Engineer: The target is a DUF385 domain-containing protein: MEIQDGTCRAVLVTTGRKSGKEHAVKIRVVIHKGKFYFSRRNPDSDWLKNALCNPNVMIEYQGNIIAGTALLVNDQELCKKISQLKYSDKRSEESRIVLEVNPCE

The starting nanobody is: QVQLVETGGGLVQPGGSLRLSCTASGYSSGYSIDNWVRQAPGKGLEWLSGISVLVGNTYYVDSVKGRFTISRDNAKNTLYLQMNSLQPDDTAVYFCARRERRARTRKEYDYWGQGTQVTVSS

Co-folded model of the target and the binder:
């Protein structure tokens, strides 16, 4: 399976920070230079907190499960770029929290 | 360990229908995709369909779209494949297979059933 840049729907699977159980959320993803980017306005989202607590995550993408390592994007230019790739309307200019997931080998 | 057991194969006439079942038992480690794969006589494995166990996303190879329907009954931990408009070239051993983890480019199944024979013939 080939990972190509673009915006699509995927499933982000995280480990519950309290339960230890897997949690899945259907969410739009931006694929940029082979990495997966998930963005959110709300910092209290469970999937975001889970991924920051345990960065070993999985992505269901095009019928496959891809393991990856998550980190918070602190580069504001990259965060802005991801919003611009995700949205074509005024939301492209809104501040968002961005999680970067690097696929594991 | 997960054990997968297929049932529901048999002999059916061209144009007929058949429903395959695959019951899973043992420990389930969470997020997985269940799949149907077949092997016709003298040929390699052909992936047909998949369904994510937790969220229910479905996937099909183009050649069976519209004829085959994958589904799950999560209460019974049972995977189904409804096969309609069967033709002789659908004759094969049908396997269920579960994928729980994979590297970015790998396509390996973690668990396999033993297979069930489907024969489409007059």
């Amino acid at each position: 399976m080939e990972i190509q840049d673009g915006t699509c729907r995927a499933v982000l699977v995280t480990t519950g920070r309290k339960s230890g159980k897997e949690h899945a959320v259907k969410i739009r993803v931006v694929i940029h230079k082979g990495k997966f980017y998930f963005s959110r306005r709300n910092p209290d989202s469970d999937w975001l907190k889970n991924a920051l607590c345990n960065p070993n995550v999985m992505i269901e993408y095009q019928g496959n499960i891809i393991a990856g390592t998550a980190l918070l994007v602190n580069d504001q230019e990259l965060c802005k770029k991801i919003s611009q790739l995700k949205y074509s309307d005024k939301r492209s200019e809104e501040s968002r929290i961005v999680l970067e997931v690097n696929p594991c080998e | 360990q997960v054990q997968l057991v297929e049932t529901g194969g048999g002999l059916v006439q061209p144009g007929g229908s058949l429903r395959l079942s695959c019951t899973a038992s043992g420990y389930s480690s969470g997020y997985s995709i269940d799949n149907w794969v077949r092997q016709a006589p003298g040929k390699g494995l052909e992936w047909l369909s998949g369904i994510s166990v937790l969220v229910g996303n479905t996937y099909y190879v183009d050649s069976v779209k519209g004829r085959f329907t994958i589904s799950r009954d999560n209460a019974k931990n049972t995977l189904y494949l409804q096969m309609n408009s069967l033709q002789p070239d659908d004759t094969a051993v049908y396997f269920c297979a579960r994928r729980e983890r994979r590297a970015r480019t790998r396509k390996e199944y973690d668990y396999w059933g033993q297979g069930t024979q489907v024969t489409v013939s007059s």

Analyst: All structures and binding effects here are computed, not measured.

Engineer: What happens to binding if we go with S32Y?

Analyst: It is predicted to improve, making this design the incumbent. In the binder's CDR1, serine and tyrosine both only graze target Ile65, so the contacts don't explain the gain.

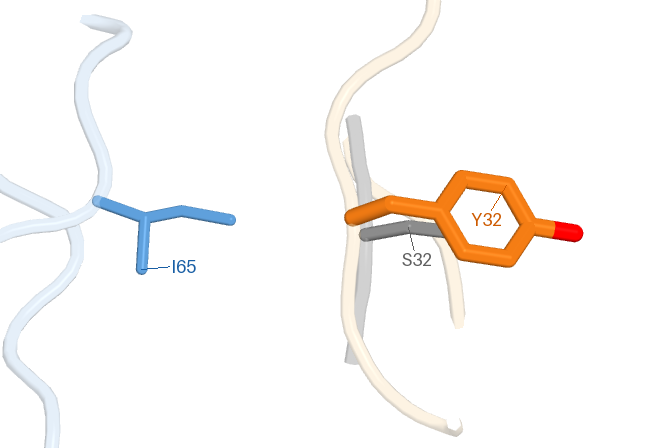
S32Y beside target Ile65, with the old side chain gray, the new one orange and the target blue. Here and below, any dashes link polar atoms that lie close in one sampled model; the discussion ignores those that don't recur across predictions.

Engineer: Give me a call on Y59S/R104Y: keep, cut, or indifferent?

Analyst: Cut; predicted binding worsens. In CDR2, Tyr59 hydrogen-bonds to target Glu60 and rests against Gln62 and Gly63, whereas serine makes no lasting contact. Binder Asn57 also loses Glu60. In CDR3, position 104 trades target Glu105 for Met1, Ile3 and Ile66, which apparently cannot compensate.

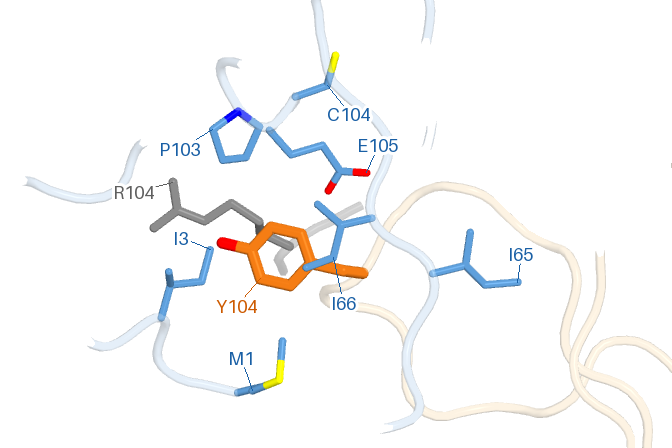
R104Y with target Met1, Ile3, Ile66 and Glu105.

Engineer: What's the effect of V55D/R101F/R104V on binding?

Analyst: Negative, strongly, with no reliable pose predicted. Binder Val55 normally touches target Val11 and Lys26, while Arg101 grazes target Ile65 and Arg104 meets Glu105. Putting a charge against Val11 could be costly, but no substitution is isolated.

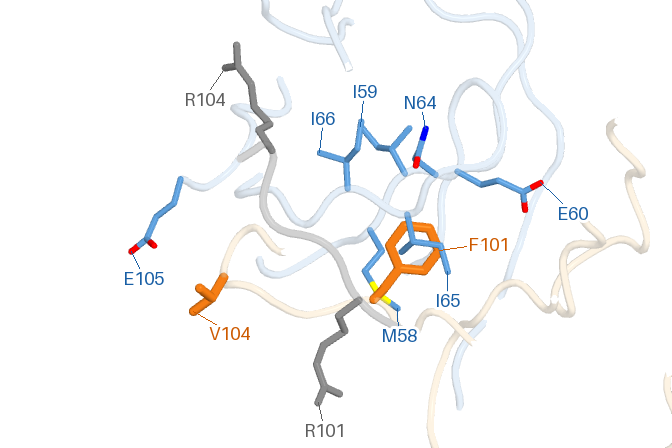
R101F/R104V overlaid on the incumbent's pose, near target Met58, Ile65 and Glu105.

Engineer: Is Y31R/Y59Q a stronger binder than the incumbent, or a weaker one?

Analyst: A far weaker one in the prediction, with no convincing placement. Both binder tyrosines hydrogen-bond to target Glu60, and Tyr31 in CDR1 also covers target Val13, Ala24 and Ile65. Flexible polar replacements probably cannot reproduce that ring packing.

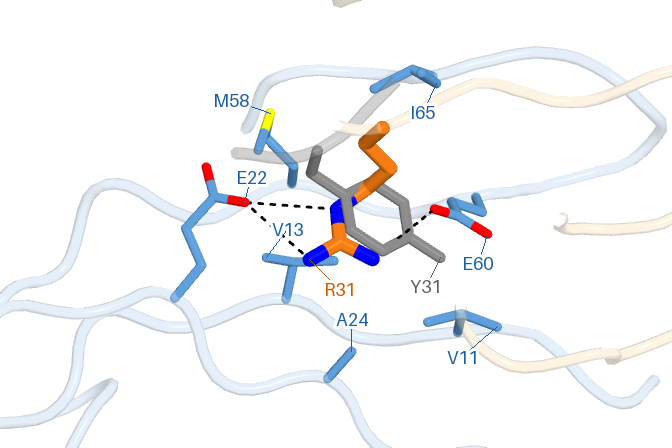
Y31R with target Val13, Ala24, Glu60 and Ile65.

Engineer: What happens with Y31R alone?

Analyst: Predicted binding gets much weaker, again without a dependable pose. This substitution is damaging even with binder Tyr59 intact, plausibly because it puts a charge on a largely nonpolar patch of the target's strands.

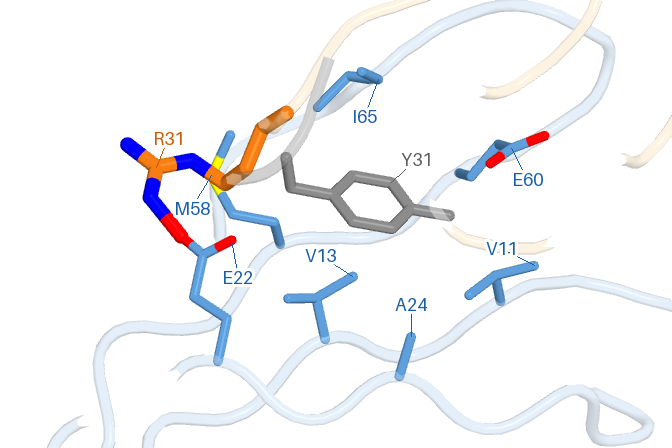
Y31R among target Val11, Val13, Met58 and Ile65.

Engineer: Keep or cut I33N/R102L/R104Y?

Analyst: Cut; computed binding falls sharply and the pose is uncertain. Binder Ile33 lies against target Glu60, Gly63, Asn64 and Ile65, a fit that polar asparagine may spoil. Binder Arg102's backbone bond to Ile65 and Arg104's contact with Glu105 are also at stake, so the cause is unresolved.

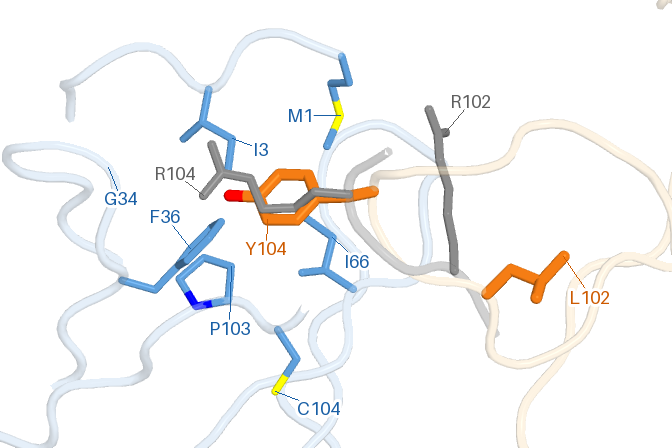
R102L/R104Y with target Met1, Ile3, Ile66 and Pro103.

Engineer: What's the effect of R101L?

Analyst: Negative, by a large predicted margin, with no trustworthy pose. Binder Arg101 only brushes target Ile65, so its contacts don't account for the loss.

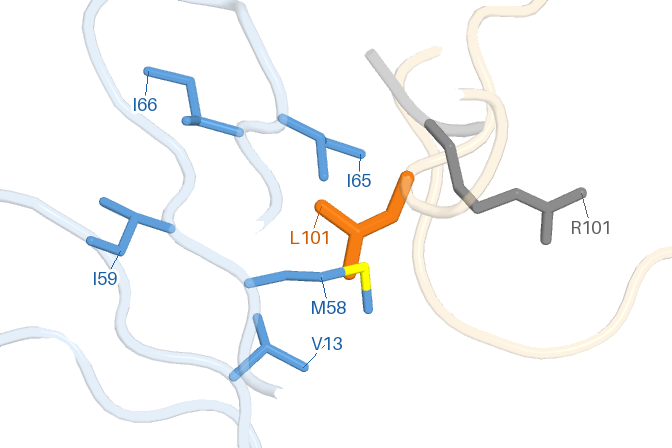
R101L overlaid on the incumbent's pose, near target Met58, Ile65 and Ile66.

Engineer: Which better describes R99Q/E100M, stronger or weaker?

Analyst: Stronger, as modelled, and it becomes the incumbent. In CDR3, Arg99 hydrogen-bonds to target Asn64; glutamine instead lies against Asn64 and bonds to Ile65's backbone. Binder Met100 skims target Met58 as well as Ile65, and binder Arg102 gains a backbone bond with Ala67. Better pairing along this target strand may explain the gain, though neither substitution earns sole credit.

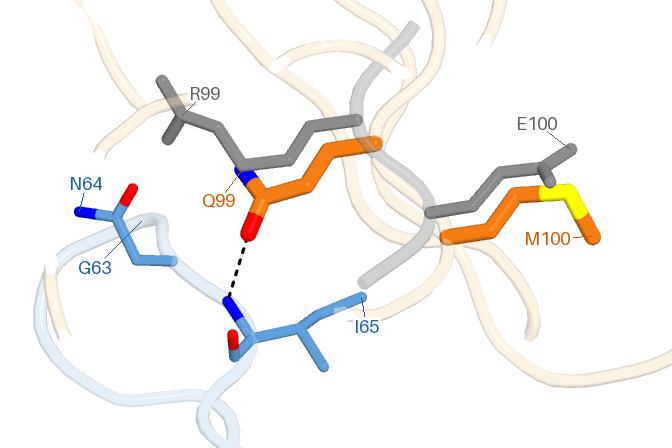
R99Q/E100M with target Gly63, Asn64 and Ile65.

Engineer: What happens if we go with N57W?

Analyst: Nothing really; predicted binding is roughly unchanged, so the incumbent stays. Binder Asn57's hydrogen bond to target Glu60 gives way to tryptophan packing across Arg9, Ala10, Val11 and Lys26. Binder Ser52 also loses its Glu60 bond, so added packing may just offset lost polar contacts.

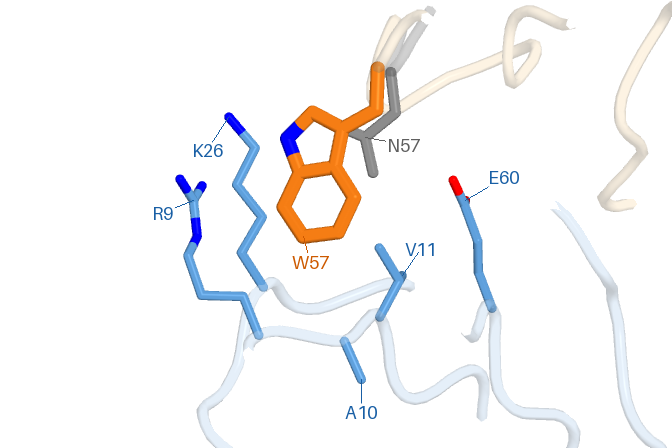
N57W with target Arg9, Ala10, Val11, Lys26 and Glu60.

Engineer: Your call on Y31G?

Analyst: Cut; modelled binding worsens. Glycine makes a backbone hydrogen bond to target Glu22 but gives up the ring packing and the Glu60 bond. Unlike arginine earlier, it retains a pose, perhaps because a gap is easier to tolerate here than a charge.

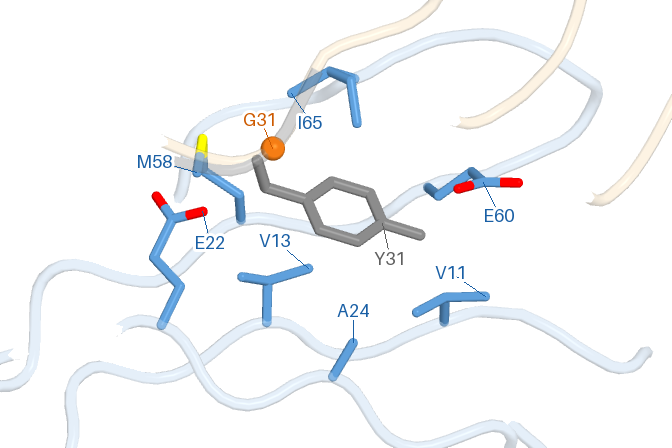
Y31G with target Val13, Glu22, Ala24 and Glu60.

Engineer: A verdict on the effect of Y32H/I33P?

Analyst: Negative, heavily, and no credible complex is predicted. Binder Tyr32 hardly reaches target Ile65, but Ile33 sits against Glu60 and Gly63 through Ile65. Proline could disrupt that packing and distort CDR1, although histidine may contribute.

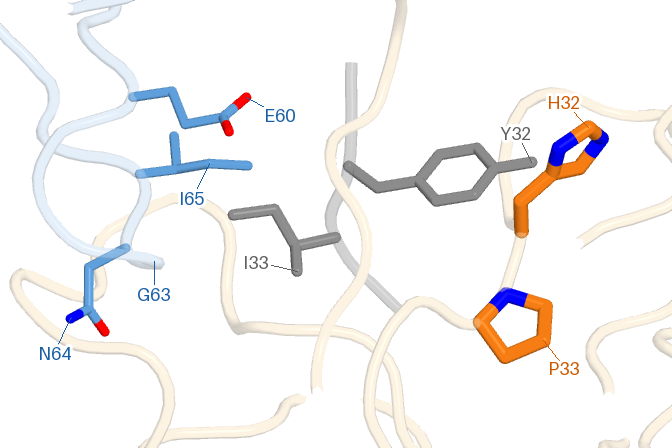
Y32H/I33P overlaid on the incumbent's pose, near target Glu60, Gly63, Asn64 and Ile65.

Engineer: Is L54I/N57W/R102S stronger or weaker than the incumbent?

Analyst: Stronger by prediction, and all three substitutions carry forward. Binder Trp57 again exchanges target Glu60 for Arg9, Ala10, Val11 and Lys26, but now binder Ser52 keeps its Glu60 bond. Position 54 has no stable contact either way. Binder Ser102 pairs with target Ile65's backbone, replacing arginine's bonds to Asn64 and Ala67, while binder Gln99 gains a bond to Asn64. Since tryptophan alone is neutral, its companions seem to matter.

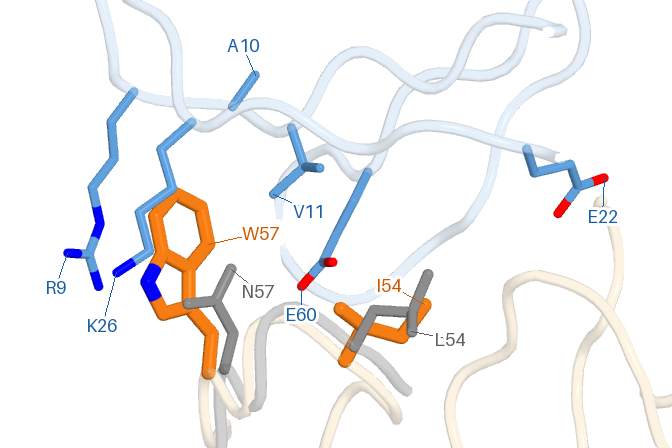
L54I/N57W with target Arg9, Val11, Glu22 and Lys26.

Engineer: What happens to binding with W57N/R101L/R104L?

Analyst: It is expected to stay about level, and the incumbent stands. Binder Asn57 swaps tryptophan's packing for hydrogen bonds to target Lys26 and Glu60. Binder Leu101 settles against target Met58 and Ile65 through Ala67, while Leu104 touches target Ile3 and Ile66 but loses arginine's salt bridge to Glu105. These may cancel out, and R101L's earlier penalty evidently depends on context.

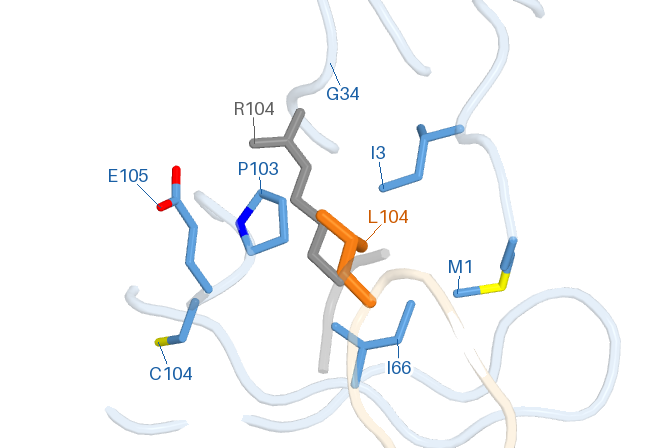
R104L with target Ile3, Ile66, Pro103 and Glu105.

Engineer: Keep, cut, or indifferent on S52E/S102H?

Analyst: Cut; predicted binding is far worse, with no settled pose. Binder Ser52 hydrogen-bonds to target Glu60, so glutamate would probably crowd and repel it. Histidine might also disturb binder Ser102's backbone pairing with Ile65; the effects aren't separated.

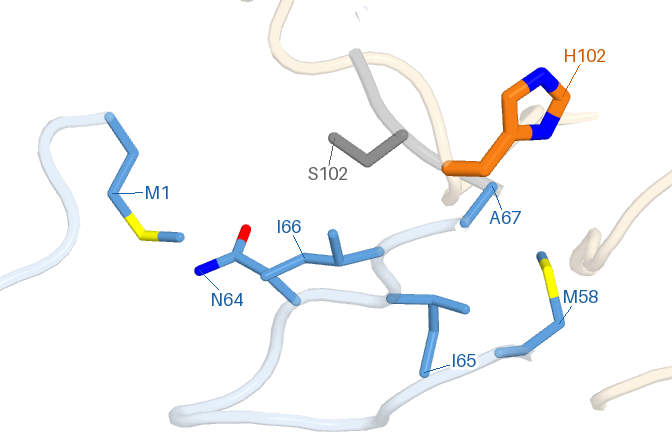
S102H with target Asn64, Ile65, Ile66 and Ala67.

Engineer: And the effect of Y32F/Y59F/R104T?

Analyst: Negative, with a large computed drop. Binder position 32 still only grazes target Ile65. Phe59 lacks the hydroxyl that bonds to target Glu60, and binder Ser52 loses that partner too. Binder Thr104 gains backbone bonds to target Met1 and Cys104 but forfeits the Glu105 salt bridge. Losing bonds to both glutamates is a plausible cause.

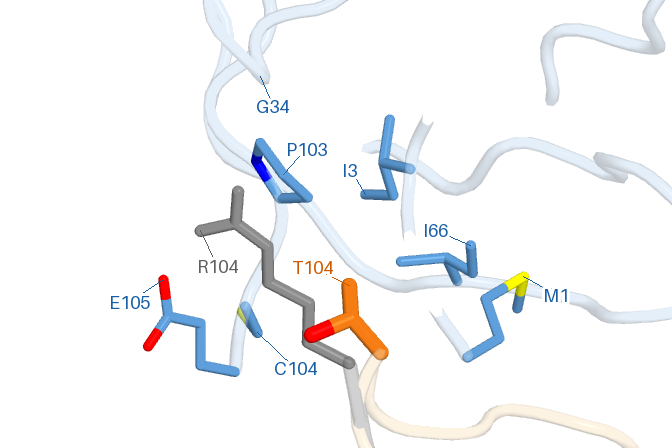
R104T with target Met1, Ile3, Cys104 and Glu105.

Engineer: Does W57T make a stronger binder or a weaker one?

Analyst: A much weaker one, as predicted. Threonine abandons the target's Arg9 to Val11 stretch and scarcely reaches Lys26 or Glu60. It seems to supply neither tryptophan's broad packing nor asparagine's hydrogen bonds.

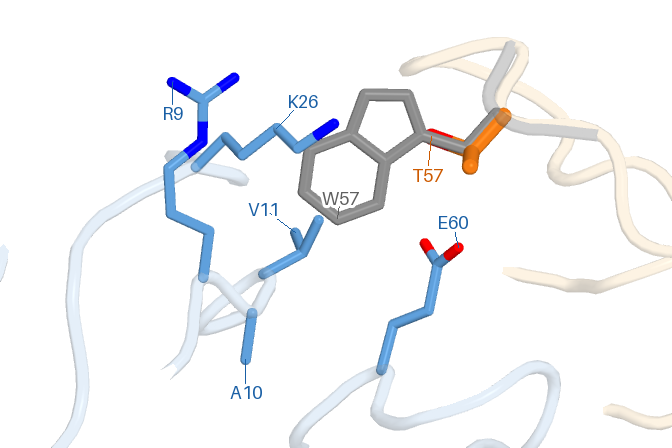
W57T with target Arg9, Val11, Lys26 and Glu60.

Engineer: What happens if we go with S52K?

Analyst: Modelled binding gets far weaker, and no reliable pose emerges. Lysine's charge should complement target Glu60, yet it cannot replace serine's hydrogen bond. Together with the glutamate design, this suggests that binder position 52 needs to stay small.

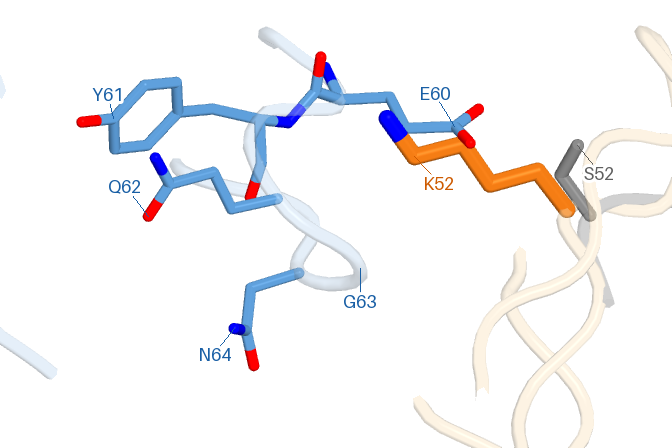
S52K overlaid on the incumbent's pose, near target Glu60, Gln62 and Gly63.

Engineer: Give me a call on Y31W/R104V.

Analyst: Cut; predicted binding worsens greatly. Binder Trp31 keeps target Val13 and Ala24 and adds a bond to Glu22, but loses Val11, Glu60 and Ile65. Binder Val104 gains a backbone bond to target Met1 while losing the Glu105 salt bridge. Either substitution could be responsible.

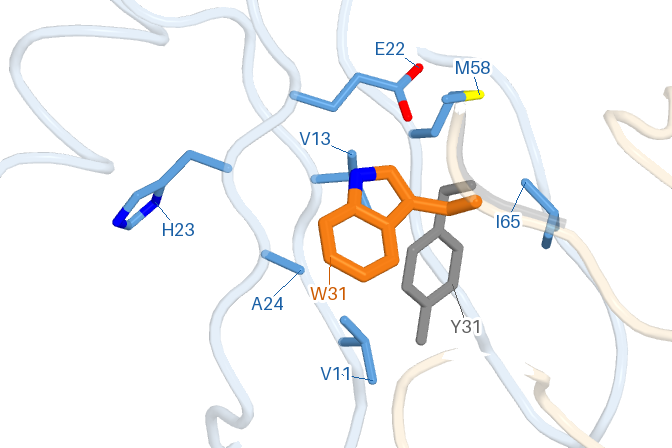
Y31W with target Val11, Val13, Glu22, Ala24 and Ile65.

Engineer: Which design is best overall?

Analyst: The one carrying S32Y/L54I/N57W/R99Q/E100M/R102S, predicted to bind far better than the start, with a confidently modelled interface: QVQLVETGGGLVQPGGSLRLSCTASGYSSGYYIDNWVRQAPGKGLEWLSGISVIVGWTYYVDSVKGRFTISRDNAKNTLYLQMNSLQPDDTAVYFCARQMRSARTRKEYDYWGQGTQVTVSS

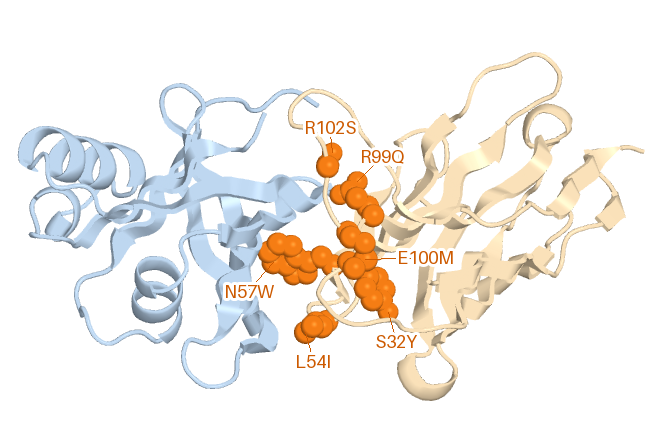
The final complex, with the target pale blue, the binder pale orange and side chains that differ from the start as orange spheres.

Engineer: So what does this target want from a binder?

Analyst: The predictions favor surrounding target Glu60 with hydroxyls from binder Tyr31, Ser52 and Tyr59. Around them, they favor nonpolar packing: Tyr31's ring over target Val13 and Ala24, Ile33 against target Gly63 through Ile65, and Val55 and Trp57 over target Val11 and Lys26. Hydrogen-bonding asparagine is a workable alternative at 57.

In CDR3, they favor following the target's Asn64 and Ile65 with Gln99 and the backbone of Ser102, while Arg104 offers a positive charge to target Glu105, though that evidence comes from combined substitutions. They disfavor arginine or glycine at binder position 31, long charged residues at 52 and threonine at 57. Less certainly, they also argue against replacing Ile33, charging position 55 or removing Tyr59's hydroxyl.